The target is a type II toxin-antitoxin system death-on-curing family toxin from Coriobacteriia, possibly a single domain of it.

Target sequence: MIRPIEPLDKETILEIHRRKIAHFGGLDGVRDEGLLEAALAQPWQGFGGTELYPSIEEKAARLGYEVISQHPFADGNKRTGAAVIGVLLRAHGYRFKPRTEEFYDMVYGIADGSKSYDDLVSFVRANALR

Starting antibody Fv, with heavy (HC) and light (LC) chains each numbered sequentially: VH: QVQLQQSGAELVRPGTSVKISCKASGYGIRFYWIGWVKQRPGHGLEWIGDIFLFNGNTNYNEKFKGKATLTADTSSSTAYMQLSSLTSEDSAVYFCATGRGGLAYWGQGTTLTVSS VL: DIQMTQSSSSFSVSLGDRTTITCKASEDIDSKVAWFQQKPGNAPRLLISGAGKLQTGVPSRFSGSGSGKDYTLSITSLQTEDVATYYCQQLKRPPSTFGGGTKLEIK

All structures and effects described here come from computation, and none was measured by experiment.

## Trial 1: HC 103

HC Leu103, in CDR-H3, packs against target Gly48 and Gly49. If HC p.Leu103Gly were made, would binding suffer?

Prediction: Yes, severely. The variant cannot be placed reliably on the target, so the starting sequence remains the working design. The target's glycines leave their backbone exposed, and the binder probably needs a substantial side chain to cover it.

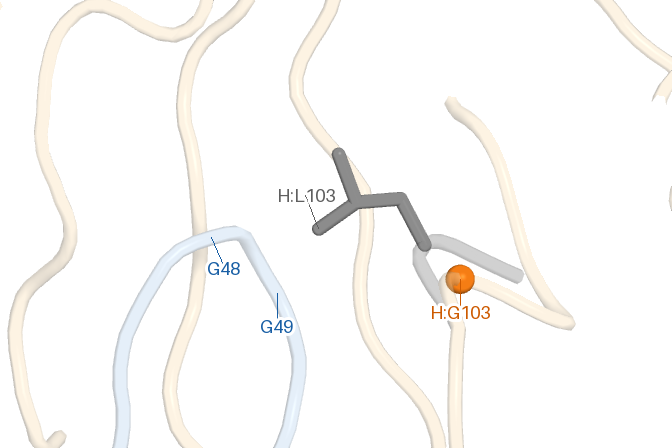
HC p.Leu103Gly beside target Gly48 and Gly49, with the old side chain in gray, the new residue in orange and target residues in blue. Here and below, any dashes link polar atoms that lie close in one sampled model; the discussion ignores those that don't recur across predictions.

## Trial 2: HC 28 and 100

HC Gly28, in CDR-H1, has no stable contact, and HC Arg100, in CDR-H3, only grazes target Pro4, Ile5, Gly49 and Glu51. Would HC p.Gly28Leu/p.Arg100Leu compromise the binder's hold?

Prediction: Unlikely; the hold would probably tighten, and this becomes the working design. HC Leu28 rests on target Pro4, HC Leu100 lies against target Ile2, Arg3 and Pro4, and HC Phe52 reaches target Pro7. Added nonpolar packing along the target's N-terminal stretch may explain the gain, though neither leucine can be credited separately.

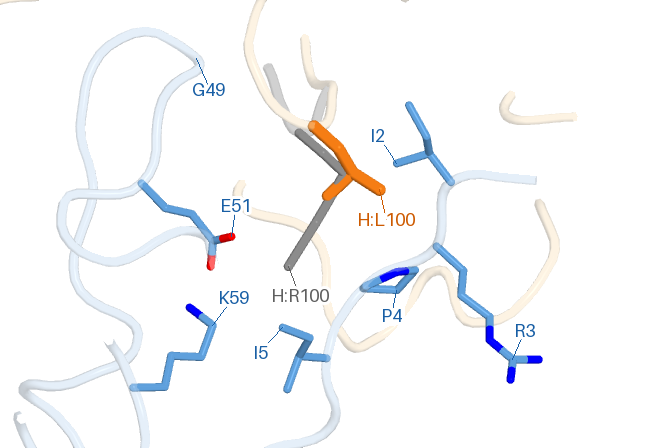
HC p.Arg100Leu with target Ile2, Arg3, Pro4, Ile5, Gly49, Glu51 and Lys59.

## Trial 3: HC 103

HC Leu103 lies against target Gly48 and Gly49. Is the HC p.Leu103Tyr variant better, worse or a tie?

Prediction: Better, by a wide margin, and the substitution is carried forward. HC Tyr103 covers the same glycines, while HC Asp50 loses its packing against target Phe47. With no new partner to explain the gain, a reasonable inference is that a flat ring fits exposed peptide backbone better than branched leucine does.

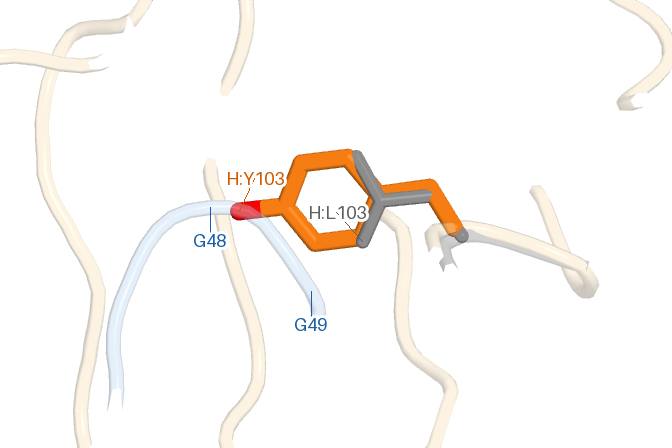
HC p.Leu103Tyr with target Gly48 and Gly49.

## Trial 4: HC 54 and LC 96

HC Phe54, in CDR-H2, touches target Pro7, and LC Ser96, in CDR-L3, touches target Phe47. Consider HC p.Phe54Trp with LC p.Ser96Thr. Does the pair raise, lower or preserve binding?

Prediction: It roughly preserves binding, and the working design stays. Both larger residues keep their partners. HC Leu100 and Gly101 gain backbone hydrogen bonds with target Gly49, but HC Asp50 loses its bond to target Gly48, and HC Trp33 and Trp47 slip off target Gly46 and Gly48, respectively. These shifts may cancel.

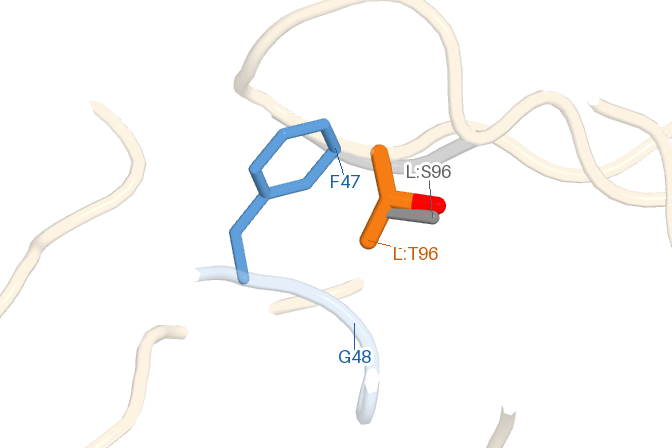
LC p.Ser96Thr with target Phe47 and Gly48.

## Trial 5: HC 31 and LC 91

HC Phe31, in CDR-H1, covers target Pro4, Glu6 and Pro7, while LC Leu91, in CDR-L3, meets target Gly48 and Thr50. Is HC p.Phe31Lys with LC p.Leu91Ser worth pursuing for binding?

Prediction: No, it is expected to bind far worse and is dropped. HC Lys31 keeps only target Pro7. LC Ser91 touches target Phe47 and Thr50 and hydrogen-bonds to the Gly48 backbone. That bond probably cannot repay the loss of hydrophobic bulk, although either substitution could be the main cause.

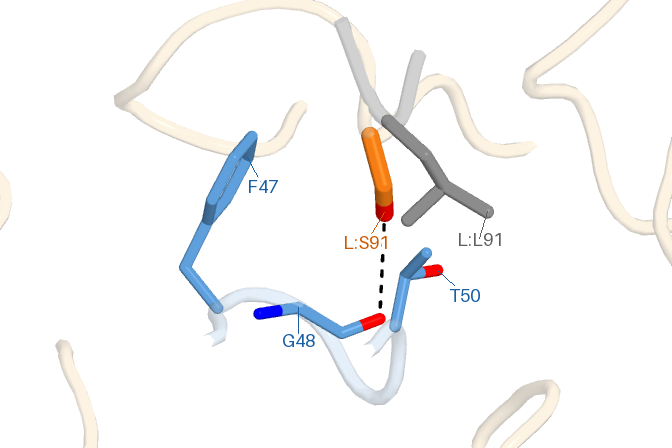
LC p.Leu91Ser with target Phe47, Gly48 and Thr50.

## Trial 6: HC 50

HC Asp50, in CDR-H2, hydrogen-bonds to the backbone of target Gly48. If HC p.Asp50Gln were made, would binding suffer?

Prediction: Yes, it would, so aspartate stays. HC Gln50 bonds to the target's Gly46 backbone instead and touches Phe47. HC Trp33 and framework Trp47 lose packing on this loop, although HC Leu100 and Gly101 gain backbone bonds with target Gly49. Similar shifts are tolerated in trial 4, so the cost may also lie in glutamine's extra length or missing charge.

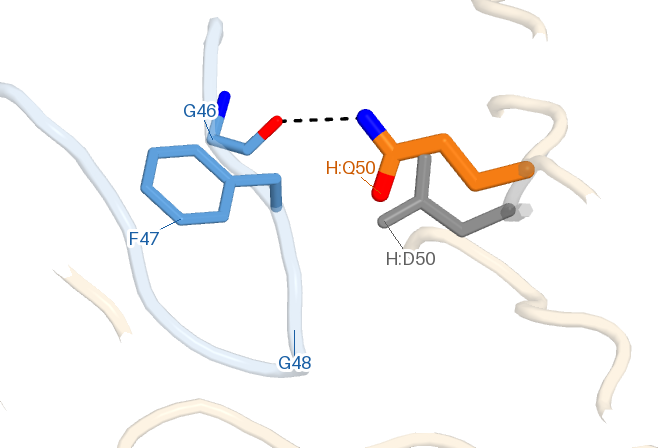
HC p.Asp50Gln with target Gly46, Phe47 and Gly48.

## Trial 7: LC 92

LC Lys92, in CDR-L3, just brushes target Phe47. Would LC p.Lys92Arg compromise the hold?

Prediction: Unlikely; the hold probably stays about the same, and the substitution is not kept. LC Arg92 is equally peripheral, and HC Trp33 loses contact with target Gly46. Exchanging positive side chains at the rim seems to matter little.

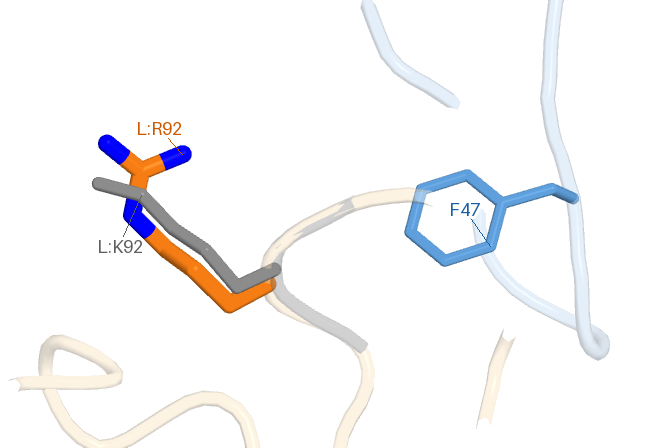
LC p.Lys92Arg with target Phe47.

## Trial 8: HC 54 and 100

HC Phe54 rests on target Pro7, and HC Leu100 on target Ile2, Arg3 and Pro4. Does HC p.Phe54Leu/p.Leu100Arg come out better, worse or tied?

Prediction: Better, making it the working design. HC Leu54 has no lasting contact. The restored HC Arg100 now packs against target Trp44 and Glu51, forms a salt bridge with Glu51, and bonds backbone to backbone with Gly49 and Glu51. HC Tyr27 gains packing on target Pro4 and Glu6 and a hydrogen bond to Glu6. Meanwhile HC Leu28 and Tyr32 leave target Pro4, and HC Phe31 leaves Glu6.

The polar network plausibly helps, but the substitutions are not tested apart. Arginine only grazes the target in the starting design, so its value seems to depend on its surroundings.

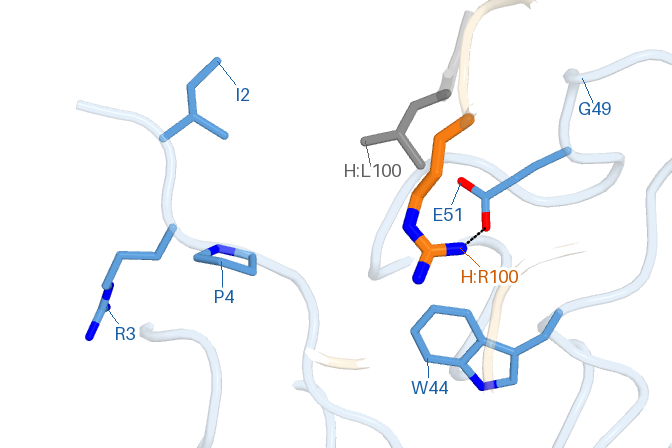
HC p.Leu100Arg with target Ile2, Arg3, Pro4, Trp44, Gly49 and Glu51.

## Trial 9: HC 50 and 103

HC Asp50 bonds to the target's Gly48 backbone, and HC Tyr103 covers target Gly48 and Gly49. What does HC p.Asp50Glu/p.Tyr103Ser do to binding?

Prediction: It lowers binding sharply and is discarded. No dependable binding arrangement emerges. Glutamate keeps the charge but is longer, while serine removes the ring. Either could be responsible, as lengthening HC 50 and shrinking HC 103 each fare poorly alone in earlier trials.

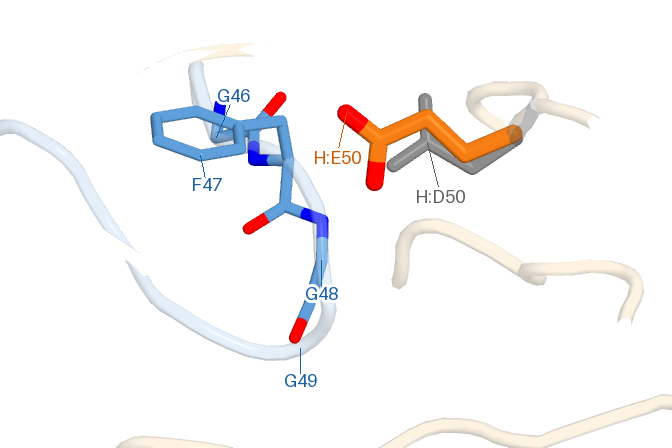
HC p.Asp50Glu, laid onto the earlier design's pose, with target Gly46, Phe47, Gly48 and Gly49.

## Trial 10: HC 31

HC Phe31 now packs against target Pro7 and Trp44. Is HC p.Phe31Tyr worth pursuing?

Prediction: Not for binding, which is essentially unchanged, so phenylalanine stays. HC Tyr31 keeps both partners. The ring probably does the work against proline and tryptophan, with the hydroxyl adding little.

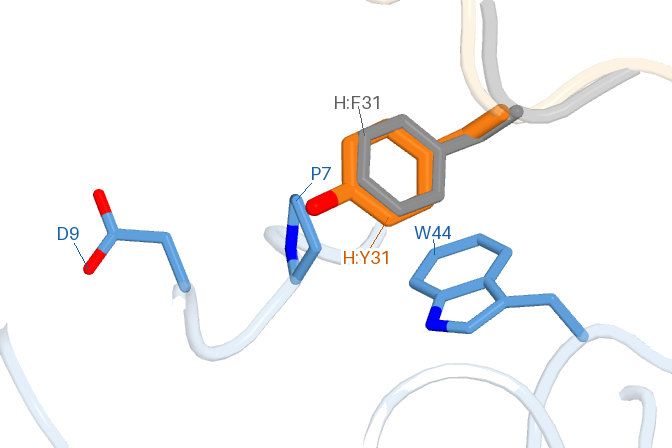
HC p.Phe31Tyr with target Pro7, Asp9 and Trp44.

## Trial 11: LC 91 and 96

LC Leu91 touches target Thr50, and LC Ser96 touches target Phe47. If LC p.Leu91Phe/p.Ser96Arg were made, would binding suffer?

Prediction: Yes, heavily, and the pair is rejected. The modelled complex is too uncertain to assign contacts. Both side chains grow and one gains a charge, which may crowd the target loop. The modest step to threonine at LC 96 is tolerated in trial 4, but arginine needs much more room.

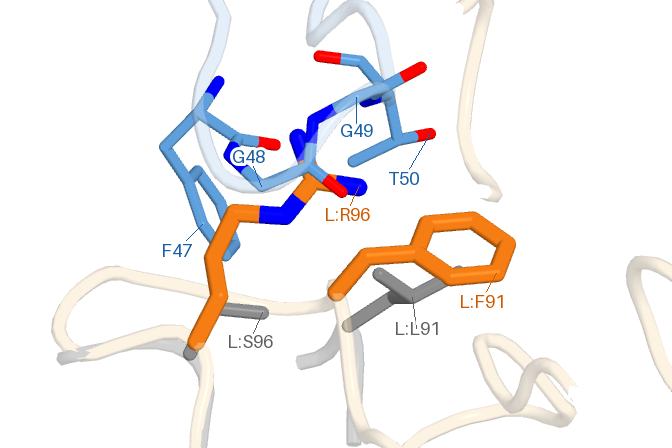
LC p.Leu91Phe/p.Ser96Arg, laid onto the earlier design's pose, with target Phe47, Gly48, Gly49 and Thr50.

## Trial 12: HC 59 and LC 94

HC Asn59, in CDR-H2, hydrogen-bonds to the target's Gly46 backbone, and LC Pro94, in CDR-L3, lies against target Phe47. Would HC p.Asn59His with LC p.Pro94Ile compromise the hold?

Prediction: Unlikely; it should stay much the same, and the working design stands. Histidine keeps the hydrogen bond and isoleucine keeps the nonpolar contact, though HC Arg100 loses its backbone bond with target Gly49. Each replacement appears able to do its predecessor's job.

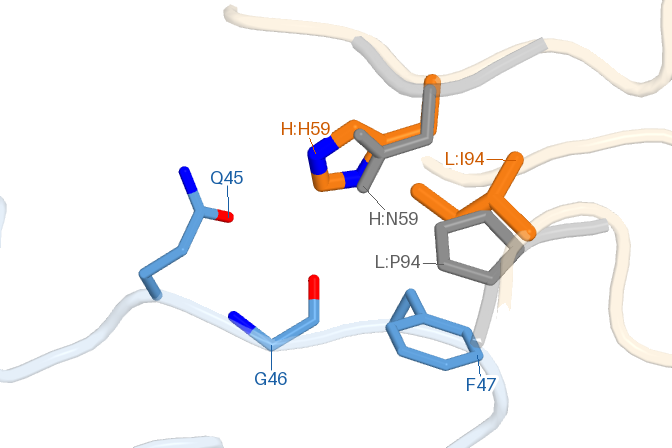
HC p.Asn59His and LC p.Pro94Ile with target Gln45, Gly46 and Phe47.

## Trial 13: HC 28 and 100

HC Leu28 packs against target Glu6 and Pro7, while HC Arg100 engages target Trp44, Gly49 and Glu51. Is HC p.Leu28Lys/p.Arg100Thr better, worse or a tie?

Prediction: Much worse, so neither is kept. HC Lys28 only skims target Pro4 and Glu6. HC Thr100 touches target Pro4 and bonds to the Ile2 backbone, but the Glu51 salt bridge is gone. HC Tyr27 also loses target Glu6, and HC Phe31 trades Trp44 for Glu6. Losing leucine's packing and arginine's network together probably outweighs the scattered new contacts.

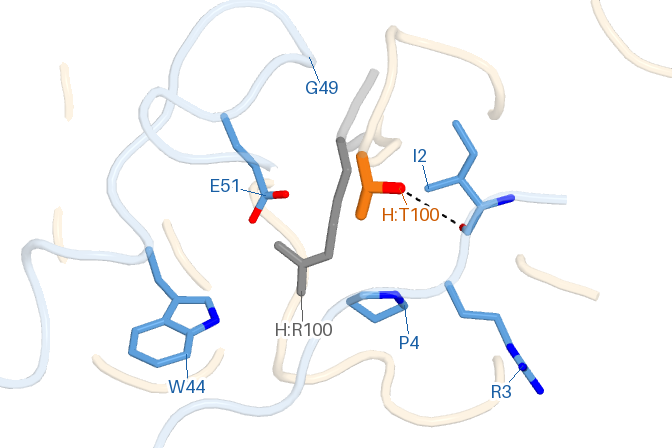
HC p.Arg100Thr with target Ile2, Arg3, Pro4, Trp44, Gly49 and Glu51.

## Trial 14: HC 50 and 102

HC Asp50 bonds to the target's Gly48 backbone, and HC Gly102, in CDR-H3, bonds backbone to backbone with target Gly49. Does HC p.Asp50Asn/p.Gly102Leu raise, lower or preserve binding?

Prediction: It lowers binding greatly and is set aside. The variant has no trustworthy position on the target. Asparagine removes a charge that may strengthen the hydrogen bond, and leucine may obstruct the close approach of the backbones. Their effects cannot be separated here.

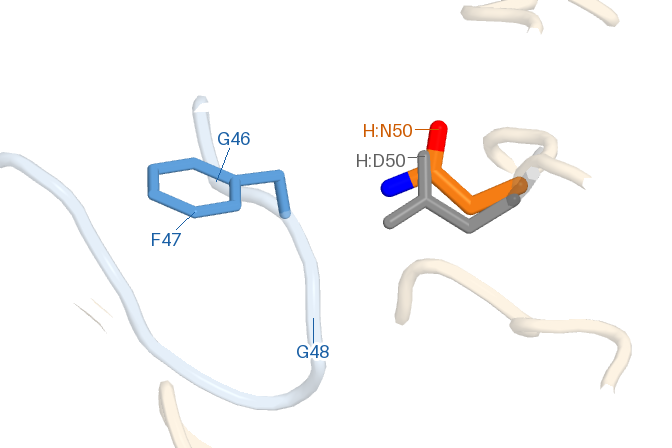
HC p.Asp50Asn, laid onto the earlier design's pose, with target Gly46, Phe47 and Gly48.

## Trial 15: HC 27 and 31

HC Tyr27, in CDR-H1, packs against target Pro4 and Glu6 and hydrogen-bonds to Glu6. HC Phe31 meets target Pro7 and Trp44. Is HC p.Tyr27Phe/p.Phe31Val worth pursuing for binding?

Prediction: No, it is expected to bind worse and is not adopted. HC Phe27 keeps only target Pro4, and HC Val31 only Pro7. HC Arg100 also loses target Trp44. HC Arg30 gains a salt bridge with target Glu6, but this apparently does not offset removing the hydroxyl and the ring together.

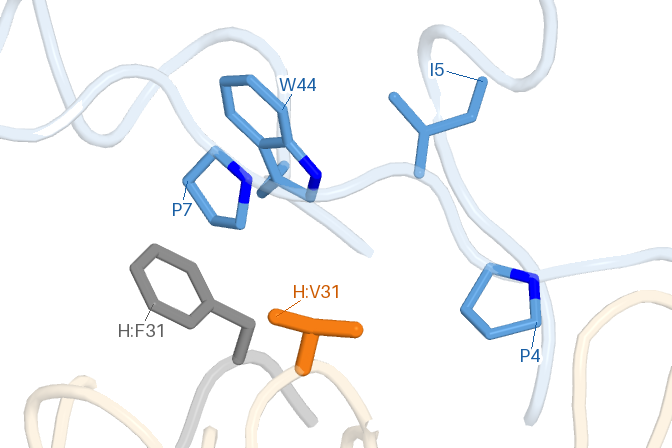
HC p.Phe31Val with target Pro4, Ile5, Pro7 and Trp44.

## Trial 16: LC 93

LC Arg93, in CDR-L3, makes only glancing contact with target Phe47. If LC p.Arg93Glu were made, would binding suffer?

Prediction: No, it would hold about steady, and the working design stays. LC Glu93 is just as marginal, although LC Gln89 loses its bond to the target's Gly48 backbone. Tolerance of a charge reversal suggests that this side chain contributes little.

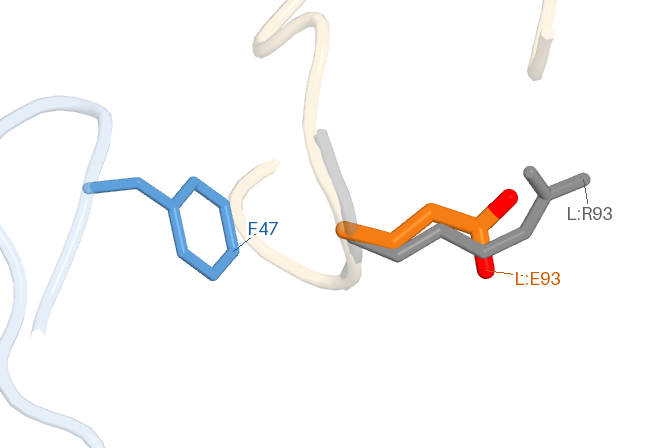
LC p.Arg93Glu with target Phe47.

## What the predictions favor

The best design comes from trial 8 and carries HC p.Gly28Leu/p.Phe54Leu/p.Leu103Tyr, with HC Arg100 back as it began. It is predicted to bind far better than the starting design, with a confidently modelled interface.

Final sequence: VH: QVQLQQSGAELVRPGTSVKISCKASGYLIRFYWIGWVKQRPGHGLEWIGDIFLLNGNTNYNEKFKGKATLTADTSSSTAYMQLSSLTSEDSAVYFCATGRGGYAYWGQGTTLTVSS VL: DIQMTQSSSSFSVSLGDRTTITCKASEDIDSKVAWFQQKPGNAPRLLISGAGKLQTGVPSRFSGSGSGKDYTLSITSLQTEDVATYYCQQLKRPPSTFGGGTKLEIK

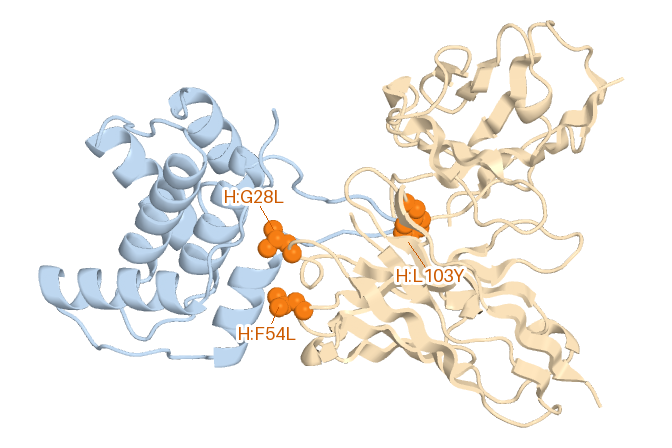
The final complex, with the target in pale blue, the binder in pale orange and side chains that differ from the start as orange spheres.

The predictions favor a close fit around the target's glycine-rich loop from Trp44 to Glu51. The clearest single gain is tyrosine at HC 103, lying over target Gly48 and Gly49. The loop's backbone takes hydrogen bonds from a short, acidic HC Asp50, from HC Trp33 and LC Gln89, from asparagine or histidine at HC 59, and from the backbone at HC Gly101 and Gly102. In this setting HC Arg100 suits target Trp44 and Glu51. LC Leu91 meets target Thr50, while target Phe47 accepts proline or isoleucine at LC 94 and serine or threonine at LC 96.

Along target Pro4 to Pro7, the favored residues are tyrosine at HC 27, leucine at HC 28 and an aromatic ring at HC 31, though most of this evidence comes from paired substitutions. HC 54 needs no stable contact, and the changes tried at LC 92 and 93 make little difference.

The predictions argue against shrinking HC 103 or replacing HC Asp50. With less certainty about individual positions, they also disfavor lysine at HC 28 or 31, valine at HC 31, threonine at HC 100, serine at LC 91, and bulky additions at HC 102, LC 91 or LC 96.